A phenylalanine on one of its helices marks the binding site of the target, a bacterial anti-sigma factor antagonist. Isoleucine, threonine and methionine side chains lie nearby, and the helix ends in a glycine-rich loop. The binder is a 92-residue minibinder that meets this surface mainly through its β-strands.

The target sequence is: MVTNILYLMKRHEDVIDYDALIIRVMAADVMVMSNASAIWIFMRTMIQGGAKKIVVDLHGLEYIDSSGINVLIESAKLIRQYKGDIVLLNVPERILTLFKPINLNRFINIFNTEDEVINFFKLI

The starting binder sequence is: MEISEKKFDAIEDLIDEFADELEEEAGEIKEAIAAFKTDKGELYARLVAANAENFIEPARHIDKDGEIYYEYAGKTKNPKLLKKIDEILEED

This is the structural model for those sequences.
Amino acid sequence: MVTNILYLMKRHEDVIDYDALIIRVMAADVMVMSNASAIWIFMRTMIQGGAKKIVVDLHGLEYIDSSGINVLIESAKLIRQYKGDIVLLNVPERILTLFKPINLNRFINIFNTEDEVINFFKLI
Amino acid sequence: MEISEKKFDAIEDLIDEFADELEEEAGEIKEAIAAFKTDKGELYARLVAANAENFIEPARHIDKDGEIYYEYAGKTKNPKLLKKIDEILEED
Repeated sequence: MVTNILYLMKRHEDVIDYDALIIRVMAADVMVMSNASAIWIFMRTMIQGGAKKIVVDLHGLEYIDSSGINVLIESAKLIRQYKGDIVLLNVPERILTLFKPINLNRFINIFNTEDEVINFFKLI
Repeated sequence: MEISEKKFDAIEDLIDEFADELEEEAGEIKEAIAAFKTDKGELYARLVAANAENFIEPARHIDKDGEIYYEYAGKTKNPKLLKKIDEILEED
């Protein structure tokens, strides 16, 4: 049996500024209608609980539909109300082709390296 | 919904049974734990989900003033699990 688990990755700690916490979320292998509301509830819980800098690592994502894309969009809208941001990391080529027609990259920043993510979150 | 500490503890005790029952029905489950501290406070949350109609997510918060509160989010079509959760949540 294949189990896909959304994990909170290790905190990115600044030795001087504890509030610089970056949270990495490992995406499931699919983000579709059947699991979208559960993923959204978890994202909302983290954001309302104080997460301000979230990177969603999509390297293992095999498929996403409109429900899954909406979770990313609604998470970005919510976290920005709390003056935070969400970015995507390691988006597979096949998934990028799904993002292109809707210009998702203009709404959510997409990076290919952890260093890019860290540098982005230093500016906000 | 906000819940009492006693209800949170009872939901946490049920989570493994919830996961086992859903895995038998759906064949796949997803589990996640969030445990972190920020300038807004502290969060501990655990999610077990098979799909949008079958998930459970108890959460414990400590706000910036040090006040502890508990939340529950969940949904299930499984009648056995629904009965157990309803009994827990109806306790006053």

All structures and changes in binding described here come from computation, and none from measurement. Each design is made from the current lead, initially the starting binder, and compared with it. Residues belong to the binder unless assigned to the target.

Following the edit Glu31 to Lys, predicted affinity for the target decreases relative to the current lead. Glu31, in the first strand, rests against target Ile5, whereas the variant cannot be placed reliably on the target. A contact with isoleucine does not explain why reversing the charge should matter.

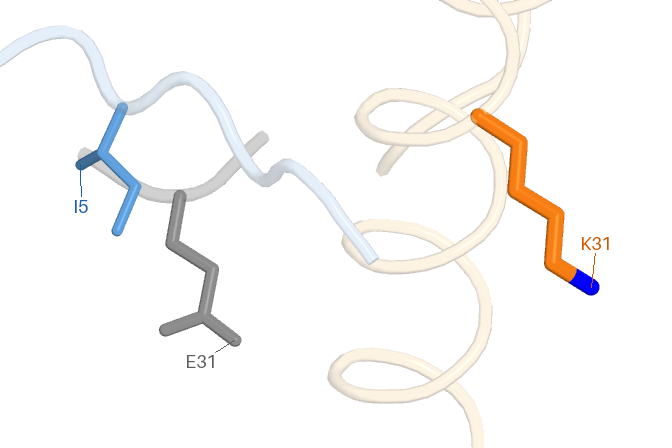
Glu31 to Lys, overlaid on the earlier pose near target Ile5, with the old side chain gray, the new one orange and target residues blue. These views use one predicted model apiece and draw its polar contacts as dashes; the discussion ignores those that don't recur across predictions.

By the model's reckoning, the design combining Ala52 to Asn with Glu57 to Phe binds far more strongly than the current lead. Ala52, in a loop, offers only a main-chain hydrogen bond to target Ser34. Asn52 keeps this and adds side-chain hydrogen bonds to the target backbone at Met33, Ser34 and Ala36 through Ala38. In the third strand, Phe57 gives up the glutamate's hydrogen bond to target Thr45 and packs against the target's Ile41, Phe42 and Thr45. The amide plausibly satisfies exposed backbone at the start of a helix while the ring covers a nonpolar patch, although the pose shifts and neither edit is isolated. This design becomes the lead.

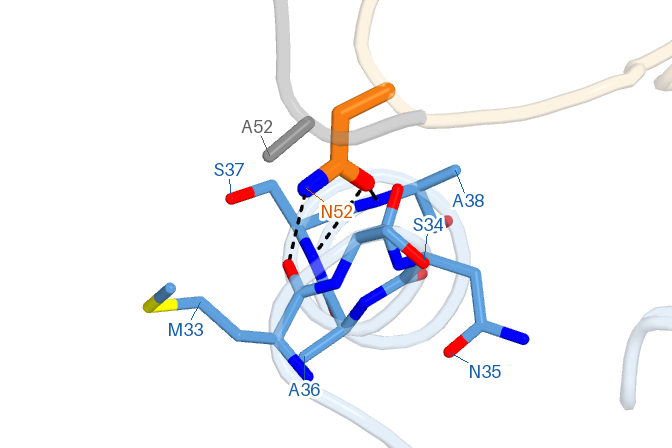
Ala52 to Asn, with target residues Met33 through Ala38.

What happens with Ile33 to Tyr, Lys37 to Ile and Thr38 to His is that predicted binding falls sharply. In the lead's first strand, Ile33 only grazes the target, Lys37 lies against target Tyr18, and Thr38 against target Gly50. No dependable pose emerges, and the loss cannot be apportioned among the edits.

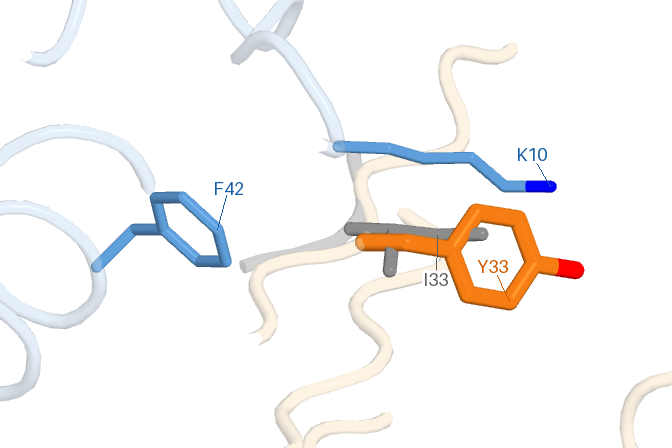
Ile33 to Tyr, overlaid on the earlier pose, with target Lys10 and Phe42.

Together, Asp39 to Glu, Ala49 to Ile and His61 to Phe give what is probably a better binder, on the computed evidence. Glu39 preserves a loop salt bridge to target Lys52. In the second strand, Ile49 reaches target Ala38 where alanine had no stable contact. In the third, His61 only brushes target Thr45, whereas Phe61 settles against target Gly49. The pose shifts, with Thr38 gaining a hydrogen bond to that glycine's backbone and Asn52 losing bonds to target Met33 and Ser34. Nonpolar side chains extending over small target residues may account for the gain. All three edits are carried forward.

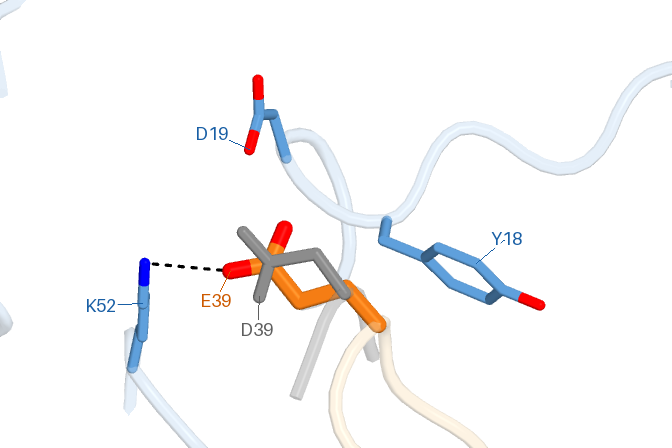
Asp39 to Glu, with target Tyr18, Asp19 and Lys52.

Modelled affinity following Ala35 to Val, with the current lead as reference, decreases greatly. Ala35, in the first strand, makes only glancing contact with target Leu6 and Leu8, yet the variant has no reliable pose. A branched side chain may not fit here, though such light contacts cannot establish this.

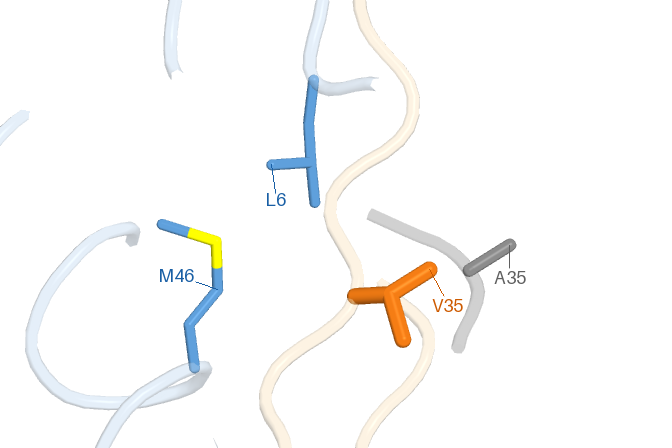
Ala35 to Val, overlaid on the earlier pose, with target Leu6 and Met46.

The design with Leu47 to Ala, Phe55 to Ile and Phe57 to Met is, in the model, a much weaker binder than the current lead. Each position retains part of its packing on the target helix, but position 47 loses target Ala38, position 55 target Ile41, and position 57 target Thr45. Since all the replacements remain nonpolar, size and shape appear to matter as well as hydrophobicity.

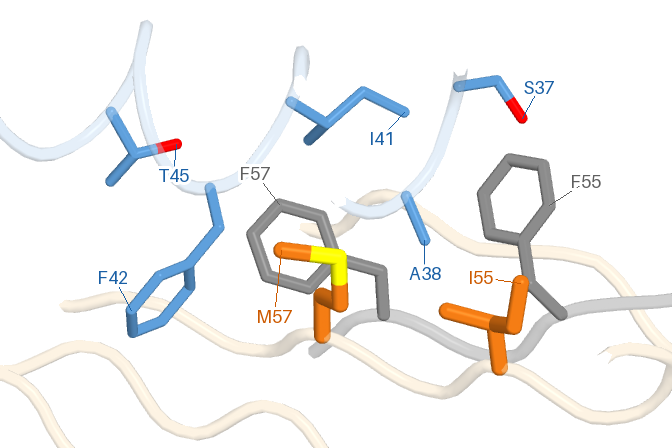
Phe57 to Met and Phe55 to Ile, with target Ser37, Ala38, Ile41, Phe42 and Thr45.

With Glu31 to Ala, Ala32 to Phe and Ile49 to Ala, expected binding goes down steeply. In the lead, Glu31 pairs its backbone with target Asn4, Ala32 sits against target Asn4 and Phe42, and Ile49 covers target Ala38. The variant's position is uncertain. A ring at 32 could crowd the target's phenylalanine, and alanine at 49 could leave a gap, but neither possibility is tested separately.

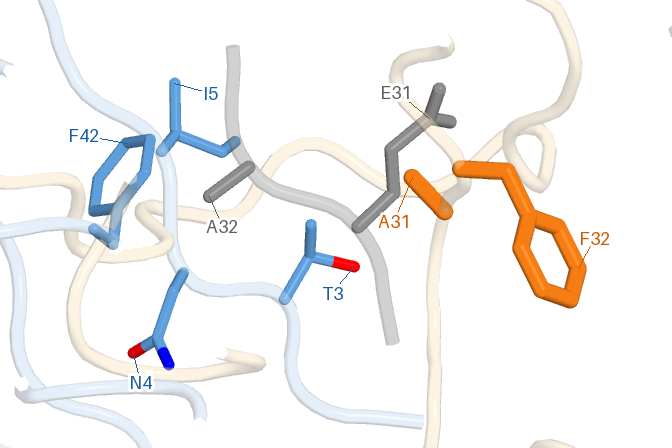
Ala32 to Phe and Glu31 to Ala, overlaid on the earlier pose, with target Thr3, Asn4, Ile5 and Phe42.

The edits Glu28 to Tyr, Glu31 to Leu and Lys40 to Arg yield a binder predicted to be worse. Position 28 loses its faint contact with target Met1, and position 31 its backbone pairing with target Asn4. Lys40, in a loop, hydrogen-bonds to the backbone of target Gln48 and lies over target Gly49 and Gly50. Arginine instead bonds to the backbone of target Ile47 and packs on target Gly50 and Tyr82, while Thr38 loses its bond to target Gly49. Despite gains elsewhere, this suggests a poorer fit to the glycine loop.

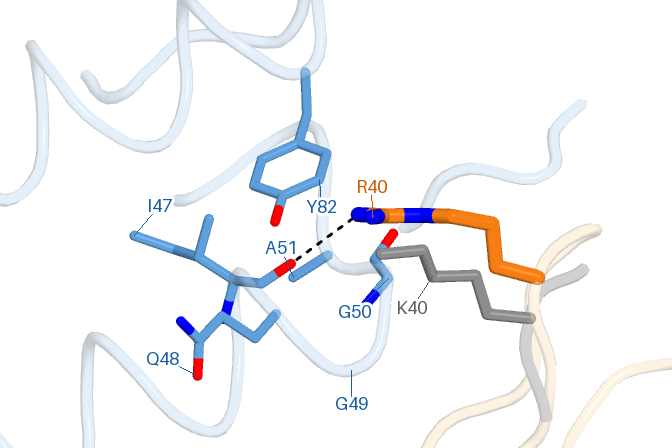
Lys40 to Arg, with target Ile47 through Ala51 and Tyr82.

Computed affinity following Lys30 to His drops far below that of the current lead. Lys30, in the first strand, forms a salt bridge with target Asp29. Histidine, shorter and largely uncharged, substitutes a hydrogen bond and touches target Ala28. The missing charge pair is a plausible cause, although contacts also rearrange elsewhere, with Phe55 leaving target Ile41.

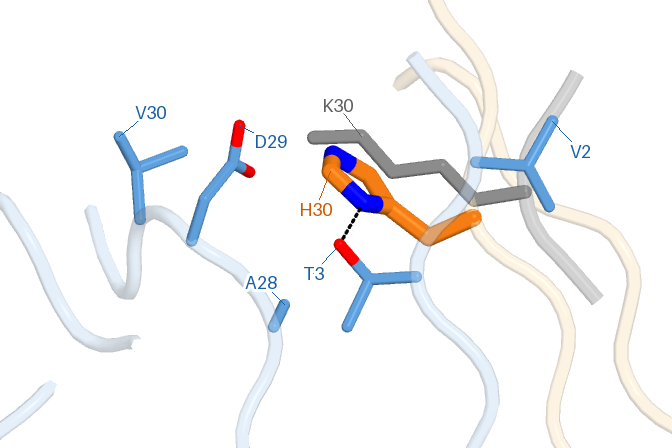
Lys30 to His, with target Val2, Thr3, Ala28, Asp29 and Val30.

As the model has it, the design bearing Ile33 to Phe, Lys37 to Ala and Thr38 to Val is a far weaker binder. Ile33 is marginal to the lead's interface, but Lys37 rests on target Tyr18 and Thr38 hydrogen-bonds to the backbone of target Gly49. Alanine lacks the former's reach and valine the latter's hydroxyl. With no trustworthy pose, these remain candidate explanations.

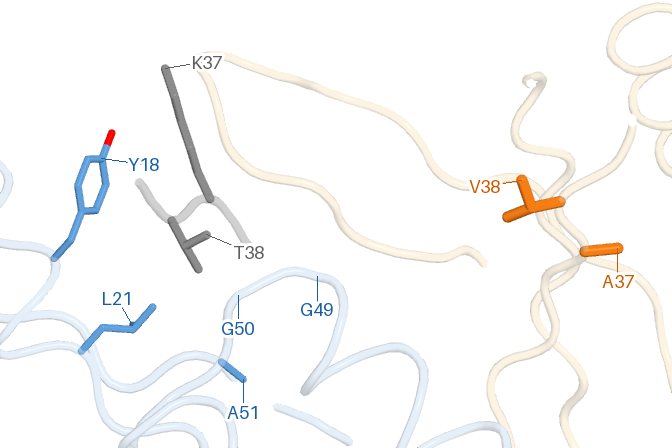
Thr38 to Val and Lys37 to Ala, overlaid on the earlier pose, with target Tyr18, Leu21, Gly49, Gly50 and Ala51.

Under Phe36 to Tyr and Leu43 to Tyr, predicted binding goes down markedly. Phe36, in the first strand, occupies a pocket of the target's Leu6, Leu8, Ile23, Met46 and Ala51, while Leu43, in the second, lies on target Thr45 and Met46. The variant is not docked with confidence. Added bulk and hydroxyl groups probably suit these largely nonpolar surroundings poorly.

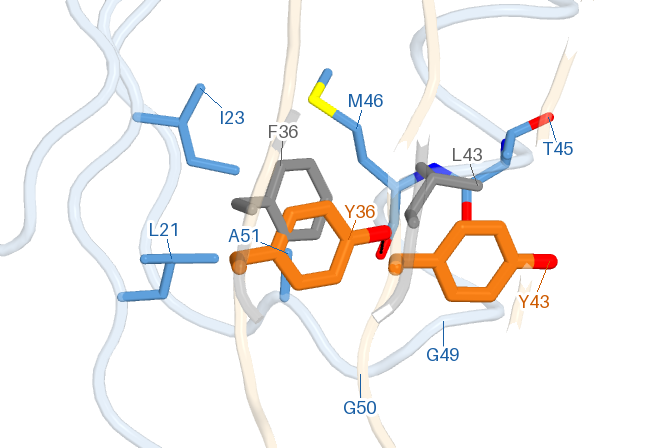
Phe36 to Tyr and Leu43 to Tyr, with target Leu21, Ile23, Thr45, Met46, Gly49, Gly50 and Ala51.

Pairing Ala35 to Val with Ala59 to Gly gives what is expected to be a much worse binder. The lead's alanines only skim the target, Ala35 at its Leu6 and Leu8 and Ala59 at its Thr45, and the variant has no settled pose. Valine alone already brings a large predicted loss, so the glycine shows only that it cannot rescue it.

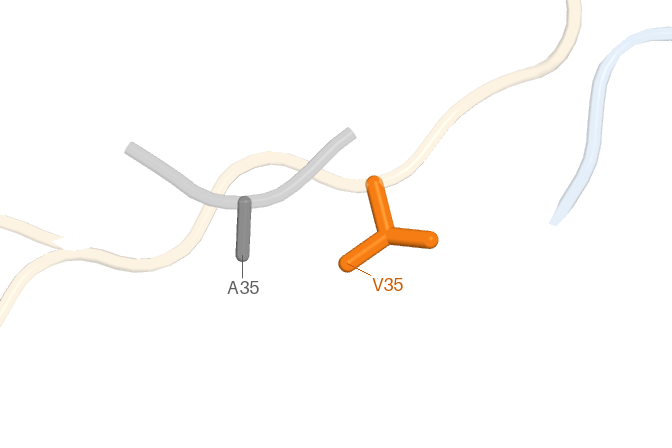
Ala35 to Val, with no target residue near enough to draw.

Following Phe61 to Val, predicted affinity decreases greatly against the current lead. Phe61 packs on target Gly49, whereas the valine variant cannot be positioned with confidence. Glycine leaves its backbone open to a flat ring, and valine is presumably too short to cover it.

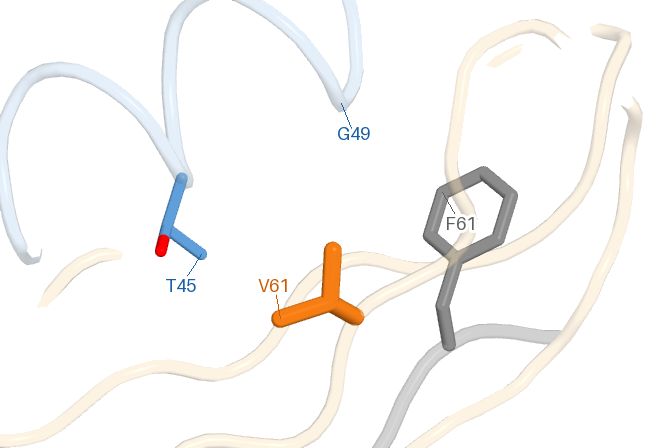
Phe61 to Val, with target Thr45 and Gly49.

In the model's estimate, the design with Glu28 to Lys, Glu31 to Arg and Phe36 to Leu binds far more weakly. Lys28 gains packing on target Met1, but Arg31 loses the backbone pairing with target Asn4. Leu36 retains the target's Leu8 and Ala51 while losing its Leu6, Ile23 and Met46. An underfilled pocket is a reasonable inference, though the charge reversals may contribute.

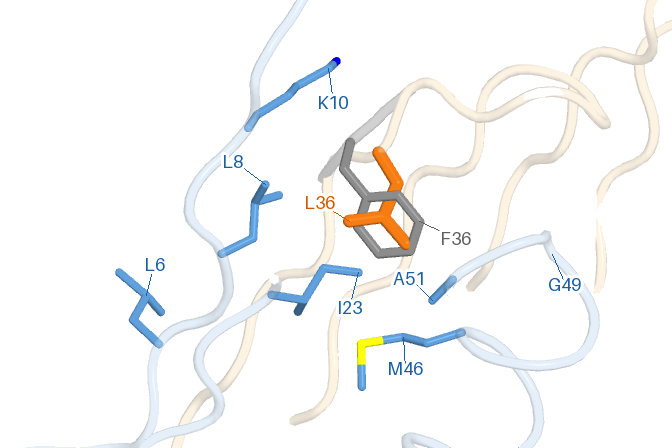
Phe36 to Leu, with target Leu6, Leu8, Lys10, Ile23, Met46, Gly49 and Ala51.

What happens with Tyr69 to Ser is that modelled binding goes up. Neither residue at this fourth-strand position keeps contact with the target, so the interface offers no explanation, and any effect is presumably indirect. This design becomes the lead.

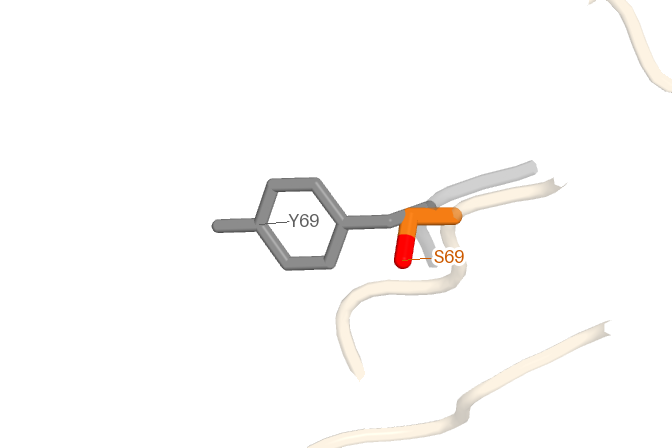
Tyr69 to Ser, with no target residue within drawing range.

The edits Ala45 to Thr, Glu53 to Asp and Lys75 to Pro produce a binder computed to be much worse. Thr45, in the second strand, packs on the target's Phe42 and Thr45, which alanine only grazes. Asp53 keeps the glutamate's contact with target Ser34, while Pro75 loses the lysine's light touch there and Asn52 loses a hydrogen bond to the same serine. These modest changes hardly explain the loss, though proline may disturb the fourth strand.

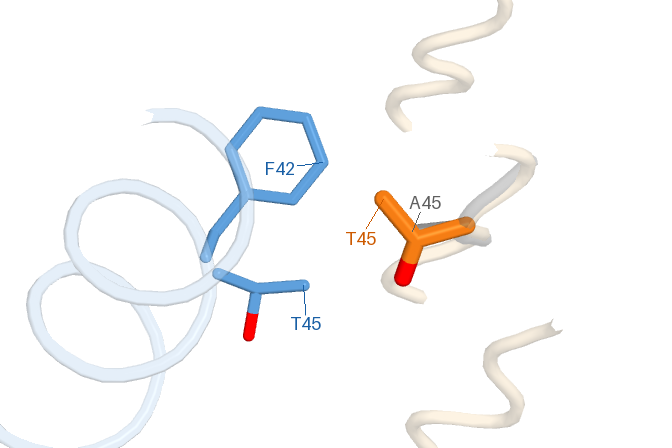
Ala45 to Thr, with target Phe42 and Thr45.

The best design overall carries Asp39 to Glu, Ala49 to Ile, Ala52 to Asn, Glu57 to Phe, His61 to Phe and Tyr69 to Ser. Its interface is modelled with confidence, and it is predicted to bind far better than the starting binder.

Its sequence is: MEISEKKFDAIEDLIDEFADELEEEAGEIKEAIAAFKTEKGELYARLVIANNENFIFPARFIDKDGEISYEYAGKTKNPKLLKKIDEILEED

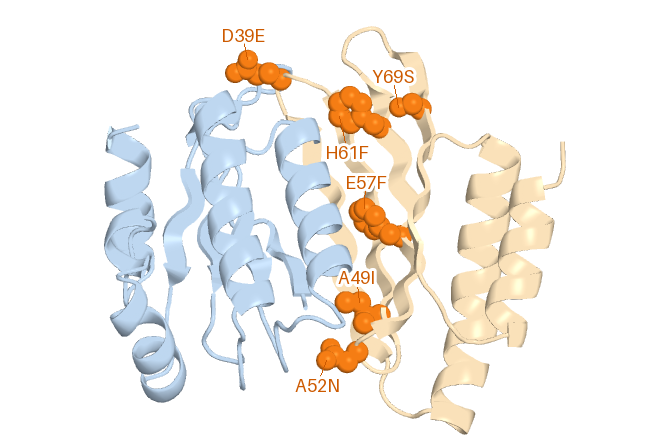
The final complex, with the target pale blue, the binder pale orange and side chains that differ from the start as orange spheres.

The predictions favor broad nonpolar coverage of the target helix from its Ala38 to its Met46, supplied by Leu43, Leu47, Ile49, Phe55 and Phe57, with small alanines at 32 and 34 against target Phe42. They favor phenylalanine at 36, in the pocket beside target Ile23 and Met46, and at 61, over target Gly49. At the margins, they favor Asn52 hydrogen-bonding near target Ser34 and Asn35, Thr38 and Lys40 bonding to the backbone at target Gly49 and Gln48, and lysine at 30 beside target Asp29, although the final model shows packing there rather than a salt bridge. Serine at 69 is preferred for reasons the contacts do not reveal. On single-edit evidence, the predictions disfavor histidine at 30, lysine at 31 and valine at 35 or 61. More tentatively, because the edits come in groups, they argue against trimming the large side chains over the helix, enlarging Ala32, or introducing tyrosine at 36 and 43.